The target, a restriction endonuclease type IV Mrr domain-containing protein from Thermoprotei: MTTARAIYRGRLLEKRYGVLGKVARRYLEAGLSVELLHPTRHGPIHVIARGNKQVLAIEVADKPGKVGADRVKLLLEKAKLVKAKPVLVLYSEGAFLDEEARKLCEENKVKVKVVKP

The starting design, a 93-residue minibinder: GYRESLRVIADFRGGRISVKEFAAYALGQISKYPDSFSEDMNEQINNLRIDIADGGISDADVRRRLKKLLRAAIRALPEENARIFREMLAALQ

Structure prediction before any mutation:
Amino acid sequence: MTTARAIYRGRLLEKRYGVLGKVARRYLEAGLSVELLHPTRHGPIHVIARGNKQVLAIEVADKPGKVGADRVKLLLEKAKLVKAKPVLVLYSEGAFLDEEARKLCEENKVKVKVVKP
Amino acid sequence: GYRESLRVIADFRGGRISVKEFAAYALGQISKYPDSFSEDMNEQINNLRIDIADGGISDADVRRRLKKLLRAAIRALPEENARIFREMLAALQ
């Protein structure tokens, strides 16, 4: 089954890539294709998710604490390189955007998601 | 293929997969034809996928939005490609 295959592949991603795999699994199971740790000159893109002529570049914050503006700026640069919409996932309890980072996300239409482990 | 899609429809009708799982499959099948759809329709397909991935979308909203997309796909595609989407739409009724 294609649905069963997506579930199986999602489990393998989680096993191999931990938290990044858990995040990627959600997009894969919803029908998007995924790529993990795509290299760029600004470091790897954690998760790329591809739909119909649309690409998401997903940064995963998996540690508690502040996510600052510099991290958002890097995500924006990575997203530009692959012509993707930027997404920031707060995957850890206690991970949060500081005020400058929050404003940057709003100004640049970065989708911010909180994902419970 | 067509046989796989018929099995997925049967699983959905039989309650073995959820409407969200069915939608993810159906949207994947619609997505084989992106050049047949407007930019807006391709965006709506991906927005529903994203909302399913994000969680918080109700089964009722998934059903409603998937029906609209299936109807649009049926209108946009030649009969041989549209046939399975009619069967998927019927399963949502």

The site on the target took in helical residues R26, Y27, E29 and A30, strand residues G51, Q54, L56, K85, K111, K113 and V115, and loop residues M1, G31, L32, N52 and K53. Every structure and every effect on binding described here was a computer prediction, not a measurement. All edits were made to the binder, and each mutant was built on and compared with the current lead, at first the starting design.

## Mutant 1: A53->V

A53, in the binder's third helix, had no dependable contacts, since the starting design could not be placed on the target with confidence. A53->V was predicted to strengthen binding greatly, and the mutant became the current lead. Valine nestled against target R26, E29 and A30. Its branched, nonpolar side chain probably helped anchor the binder on that helix.

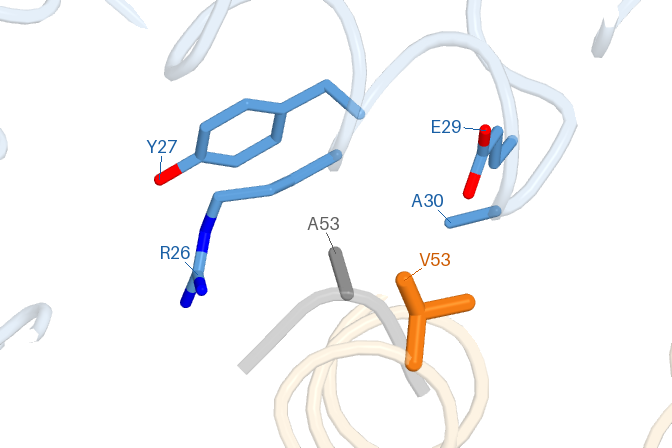
A53->V beside target R26, Y27, E29 and A30, with the old side chain in gray, the new one in orange and target residues in blue. Here and below, any dashes link polar atoms that lie close in one sampled model; the text goes by what most predictions agree on, which may be fewer bonds.

## Mutant 2: P34->F

P34, in a binder loop, rested on target N52 and K53. With P34->F, the design was far less likely to bind, by the model. No reliable placement emerged, perhaps because the loop needed proline's rigidity or had no room for a large ring.

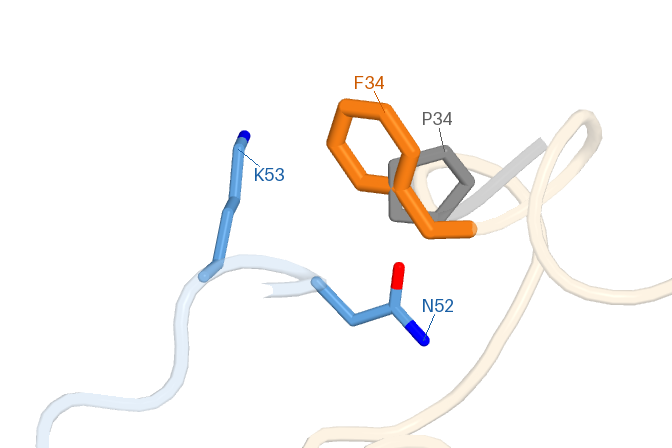
P34->F near target N52 and K53.

## Mutant 3: E39->D

E39, in the third helix, formed a salt bridge with target K85. E39->D left predicted binding about the same and was not kept. Aspartate preserved the bridge and hydrogen-bonded to target Q54, suggesting that either length of acid could serve.

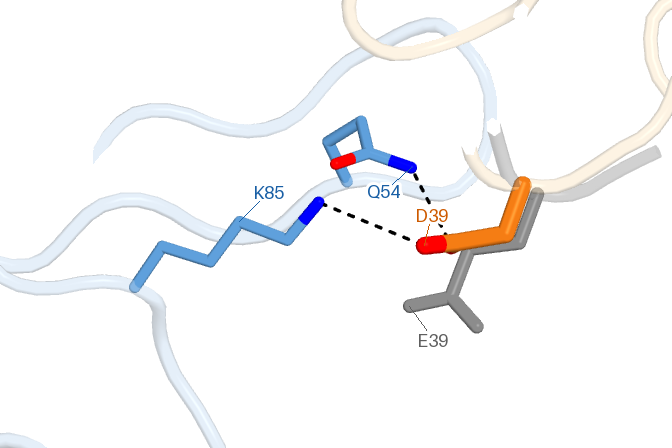
E39->D with target Q54 and K85.

## Mutant 4: N42->L

One helical turn along, N42 lay against target N52. After N42->L, the modelled interface deteriorated. Leucine reached target N52, K53 and Q54, but binder N46 and I50 both lost target L32. A nonpolar group among these polar residues may have nudged the helix out of position.

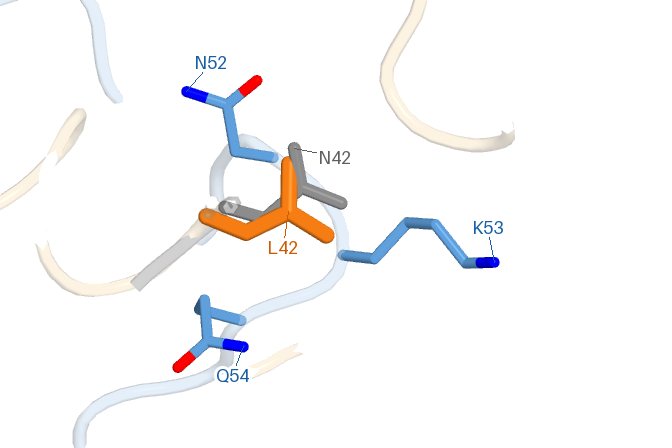
N42->L alongside target N52, K53 and Q54.

## Mutant 5: N42->D

N42->D put a negative charge on the side chain touching target N52. This mutant underperformed badly in silico, and its position on the target became uncertain. Aspartate has nearly asparagine's shape but lacks its hydrogen-bond donor, so together with the leucine result this suggested a preference for a neutral, polar group.

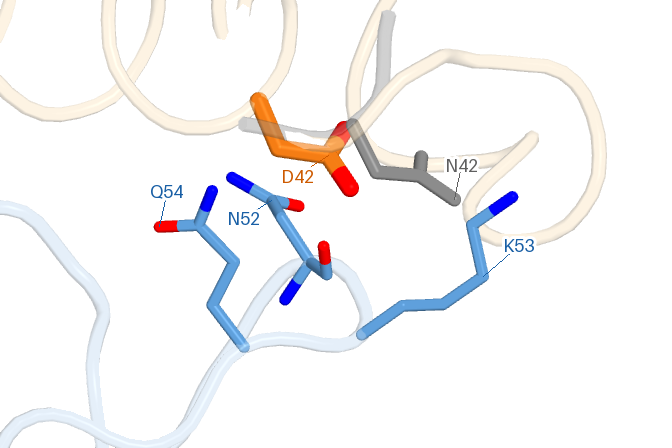
N42->D near target N52, K53 and Q54.

## Mutant 6: A24->F

A24, in the binder's second helix, only grazed target M1. A24->F was expected to give a much weaker binder. The model no longer settled on a docked arrangement. The ring may have crowded the target or the binder's own helices, though so faint a contact offered little evidence.

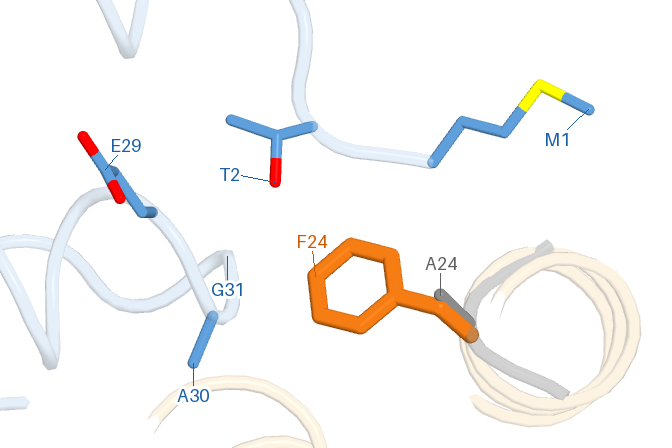
A24->F, overlaid on the earlier design's pose, with target M1, T2, E29, A30 and G31.

## Mutant 7: N46->H

N46, in the third helix, touched target L32 and N52 and hydrogen-bonded to the backbone of target G51. N46->H was predicted to weaken binding sharply, leaving no trustworthy pose. Histidine can also form hydrogen bonds, but its ring was probably too bulky so close to the target's backbone.

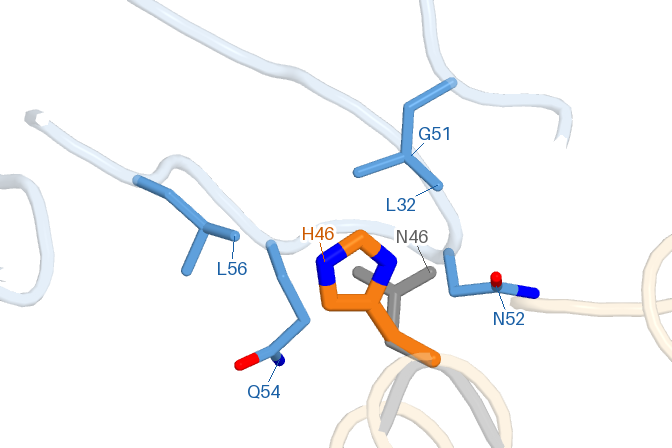
N46->H, overlaid on the earlier design's pose, among target L32, G51, N52, Q54 and L56.

## Mutant 8: E43->G

E43, on the same helix, leaned on target K85 and made a salt bridge with it. E43->G performed much like the current lead in silico and was not adopted. Glycine just brushed target Q54 and K85. Binder I50 lost target L32, while E39 gained a backbone hydrogen bond with target Q54. The bridge seemed dispensable, possibly because E39 also paired with K85.

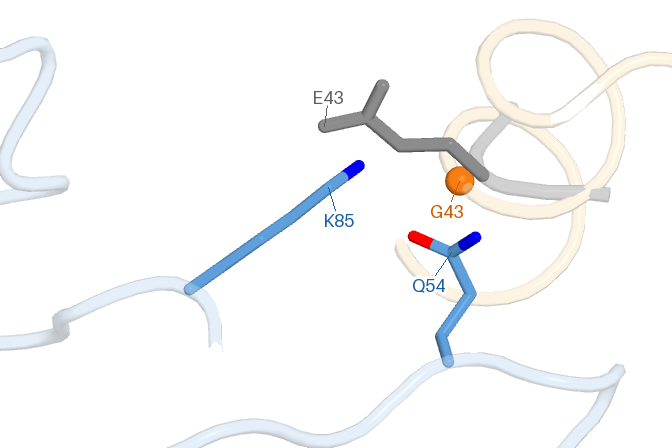
E43->G with target Q54 and K85.

## Mutant 9: I50->L

I50, further along the third helix, sat against target Y27 and L32. With I50->L, the modelled interface deteriorated severely. Leucine kept Y27 but traded L32 for target A30, and binder I17 lost target M1. Since the two side chains are isomers, the position of the branch probably mattered in this hydrophobic patch.

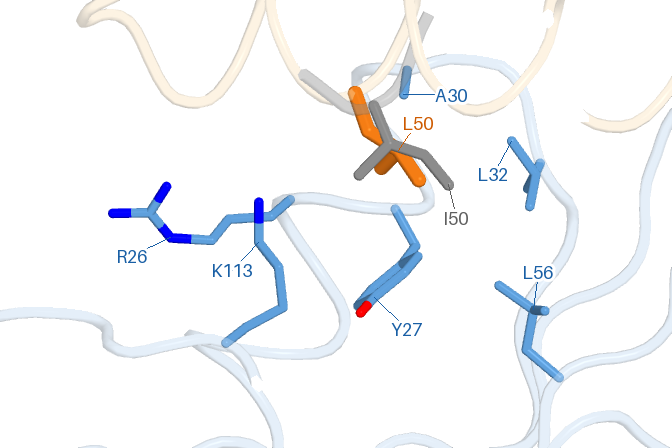
I50->L amid target R26, Y27, A30, L32, L56 and K113.

## Mutant 10: D54->M

D54, late in the third helix, lay against target R26 and formed salt bridges with both R26 and K113. D54->M outperformed the current lead in silico and replaced it. Methionine gave up the bridges and contacted target R26 and Y27. Binder Y25 gained target M1 and V53 gained a backbone hydrogen bond with target R26, while P34 lost target N52 and N47 lost its hydrogen bond to target K111. Reaching Y27 with a flexible, nonpolar chain was apparently worth more than the charge pairing.

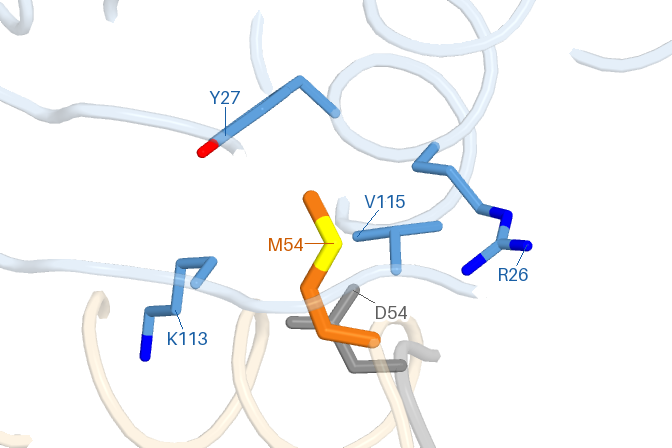
D54->M with target R26, Y27, K113 and V115.

## Mutant 11: V53->A

V53 touched target R26, E29 and A30 and had the backbone hydrogen bond with R26. The reversion V53->A made no real difference to predicted binding, and valine stayed. Alanine contacted only A30. With M54 next door, the interface seemingly depended less on valine, a reminder that an edit's value can change with its background.

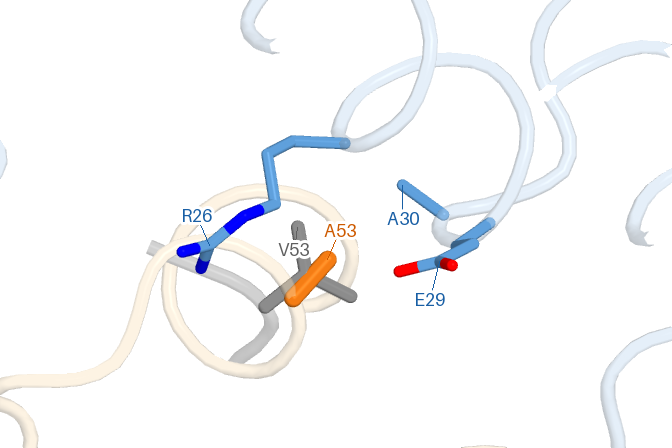
V53->A beside target R26, E29 and A30.

## Mutant 12: Y25->L

Y25, in the second helix, rested against target M1. Y25->L left the design about as likely to bind, by the model, and was set aside. Leucine also met M1, and binder E43 gained contact with target K85. Neither the ring nor its hydroxyl appeared necessary.

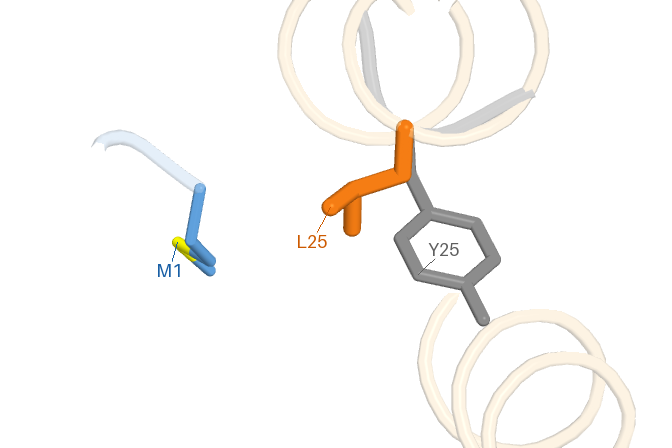
Y25->L next to target M1.

## Mutant 13: M54->F

M54 lay on target R26 and Y27. M54->F was expected to be a stronger binder and became the current lead. Phenylalanine retained both contacts and extended to target K113 and V115, although binder V53 lost its backbone hydrogen bond with R26. The broad ring probably fitted well among tyrosine, valine and the aliphatic stems of arginine and lysine.

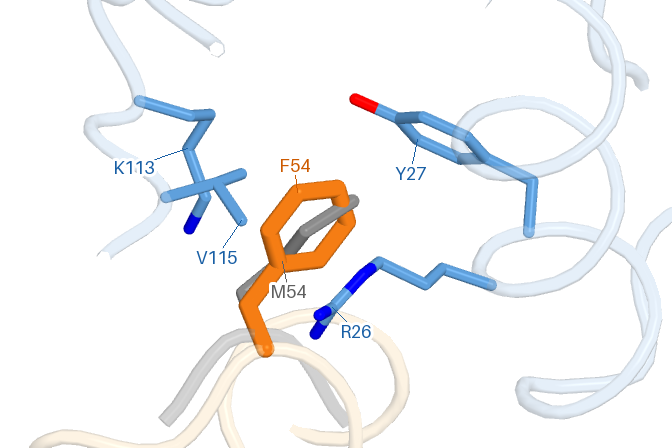
M54->F among target R26, Y27, K113 and V115.

## Mutant 14: P34->R

In the current lead, loop residue P34 touched target K53. P34->R was predicted to weaken binding, although arginine contacted both target N52 and K53. A positive charge beside lysine may have been unfavorable, and the losses with both arginine and phenylalanine suggested a need for compact, rigid proline.

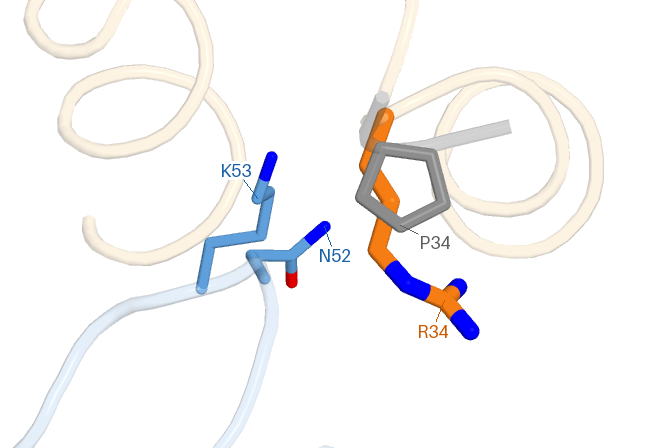
P34->R near target N52 and K53.

## Mutant 15: F54->N

F54 spanned target R26, Y27, K113 and V115. F54->N made the design far less likely to bind, by the model, which could no longer dock it convincingly. The short amide presumably offered neither the ring's nonpolar surface nor the original aspartate's charge.

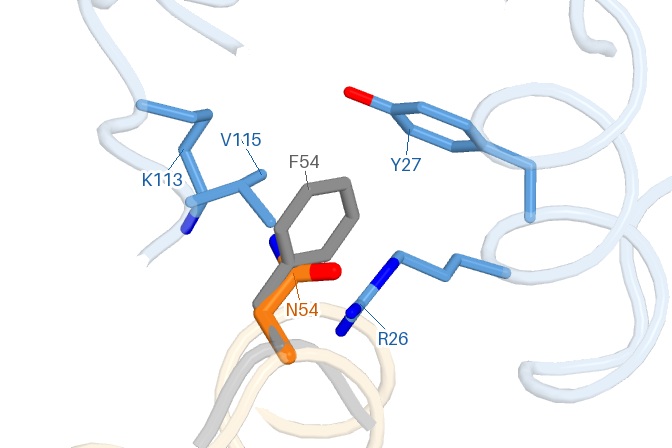
F54->N, overlaid on the earlier design's pose, with target R26, Y27, K113 and V115.

## Mutant 16: R49->T

R49, in the third helix, lay against target A30 and hydrogen-bonded to its backbone and to target N52. R49->T underperformed by a wide margin in silico. Threonine still touched A30 but made neither bond, probably for lack of reach. Binder N46 picked up hydrogen bonds to target N52 and the G51 backbone, but lost target L32.

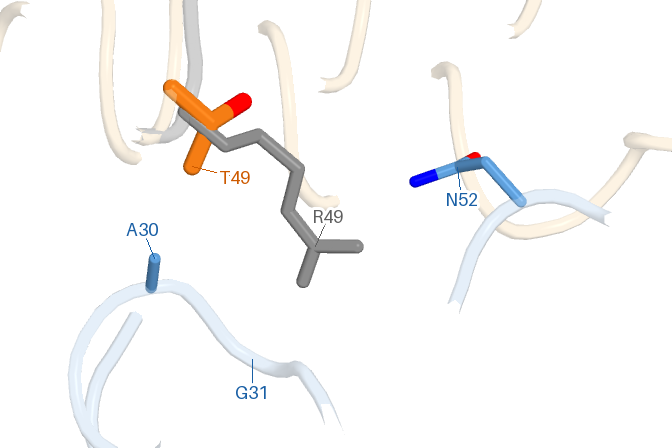
R49->T with target A30, G31 and N52.

## Mutant 17: V53->M

V53 sat against target R26, E29 and A30. With V53->M, the modelled interface deteriorated. Methionine met the same residues, and binder F54 additionally reached target V89, so the contacts did not explain the decline. The position may simply have preferred a small side chain.

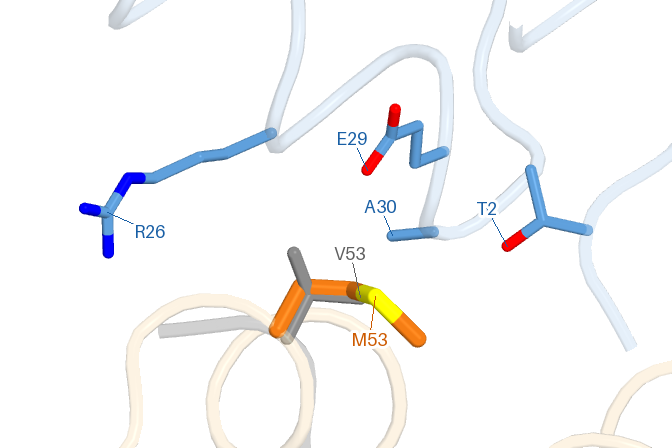
V53->M beside target T2, R26, E29 and A30.

## Mutant 18: F54->L

F54->L replaced the ring touching target R26, Y27, K113 and V115 with a branched aliphatic group. The mutant was expected to be a much weaker binder. Leucine kept R26, K113 and V115, and binder V53 regained its backbone hydrogen bond with R26, but the contact with Y27 vanished. Both methionine and phenylalanine had reached that tyrosine, so hydrophobicity without the right shape was probably insufficient.

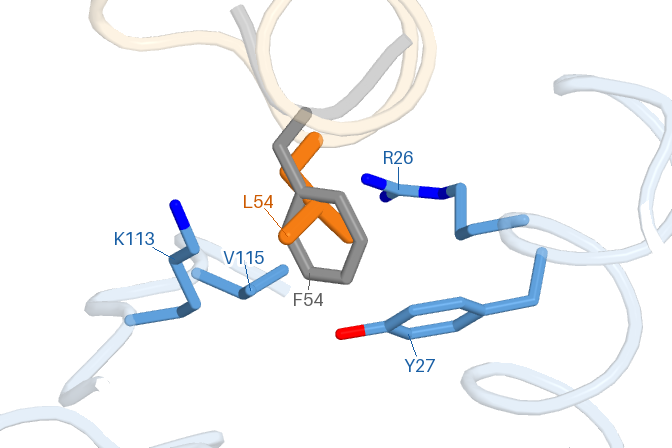
F54->L among target R26, Y27, K113 and V115.

## What the predictions favored

The best design was mutant 13, which differed from the start by A53->V/D54->F. It had a confidently modelled interface and was predicted to bind far more strongly than the starting design.

Its sequence: GYRESLRVIADFRGGRISVKEFAAYALGQISKYPDSFSEDMNEQINNLRIDIVFGGISDADVRRRLKKLLRAAIRALPEENARIFREMLAALQ

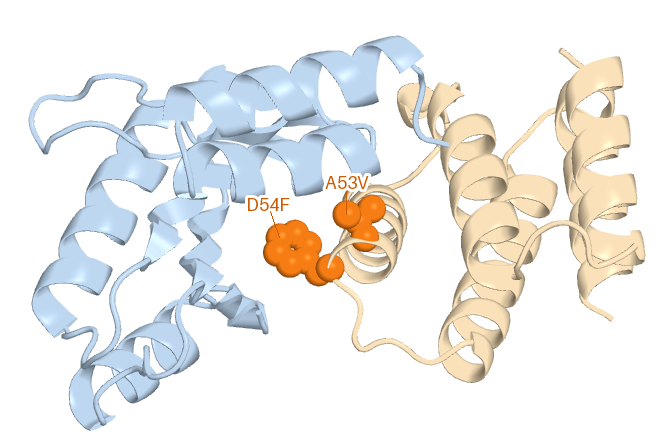
The final complex, with the target in pale blue, the binder in pale orange and the side chains that differ from the start as orange spheres.

The binder's third helix carried most of the modelled interface. The predictions favored phenylalanine at binder position 54, reaching target Y27 as well as R26, K113 and V115, and isoleucine at 50, against target Y27 and L32. At 53, facing the target helix, they favored a small nonpolar residue: valine mattered greatly beside D54, but alanine did as well beside M54.

Around target N52, the model preferred asparagines at binder positions 42 and 46, proline at 34, and the long hydrogen-bonding reach of R49. It was more tolerant at the edges, accepting either acid at 39, glycine at 43 or leucine at 25. Binder D35 and D51 formed salt bridges with target K53 and K113, respectively, but were never varied.

The predictions argued against added bulk at binder positions 24, 34, 46 and 53, an acid or leucine at 42, a short side chain at 49, asparagine at 54, and leucine as a stand-in at either 50 or 54.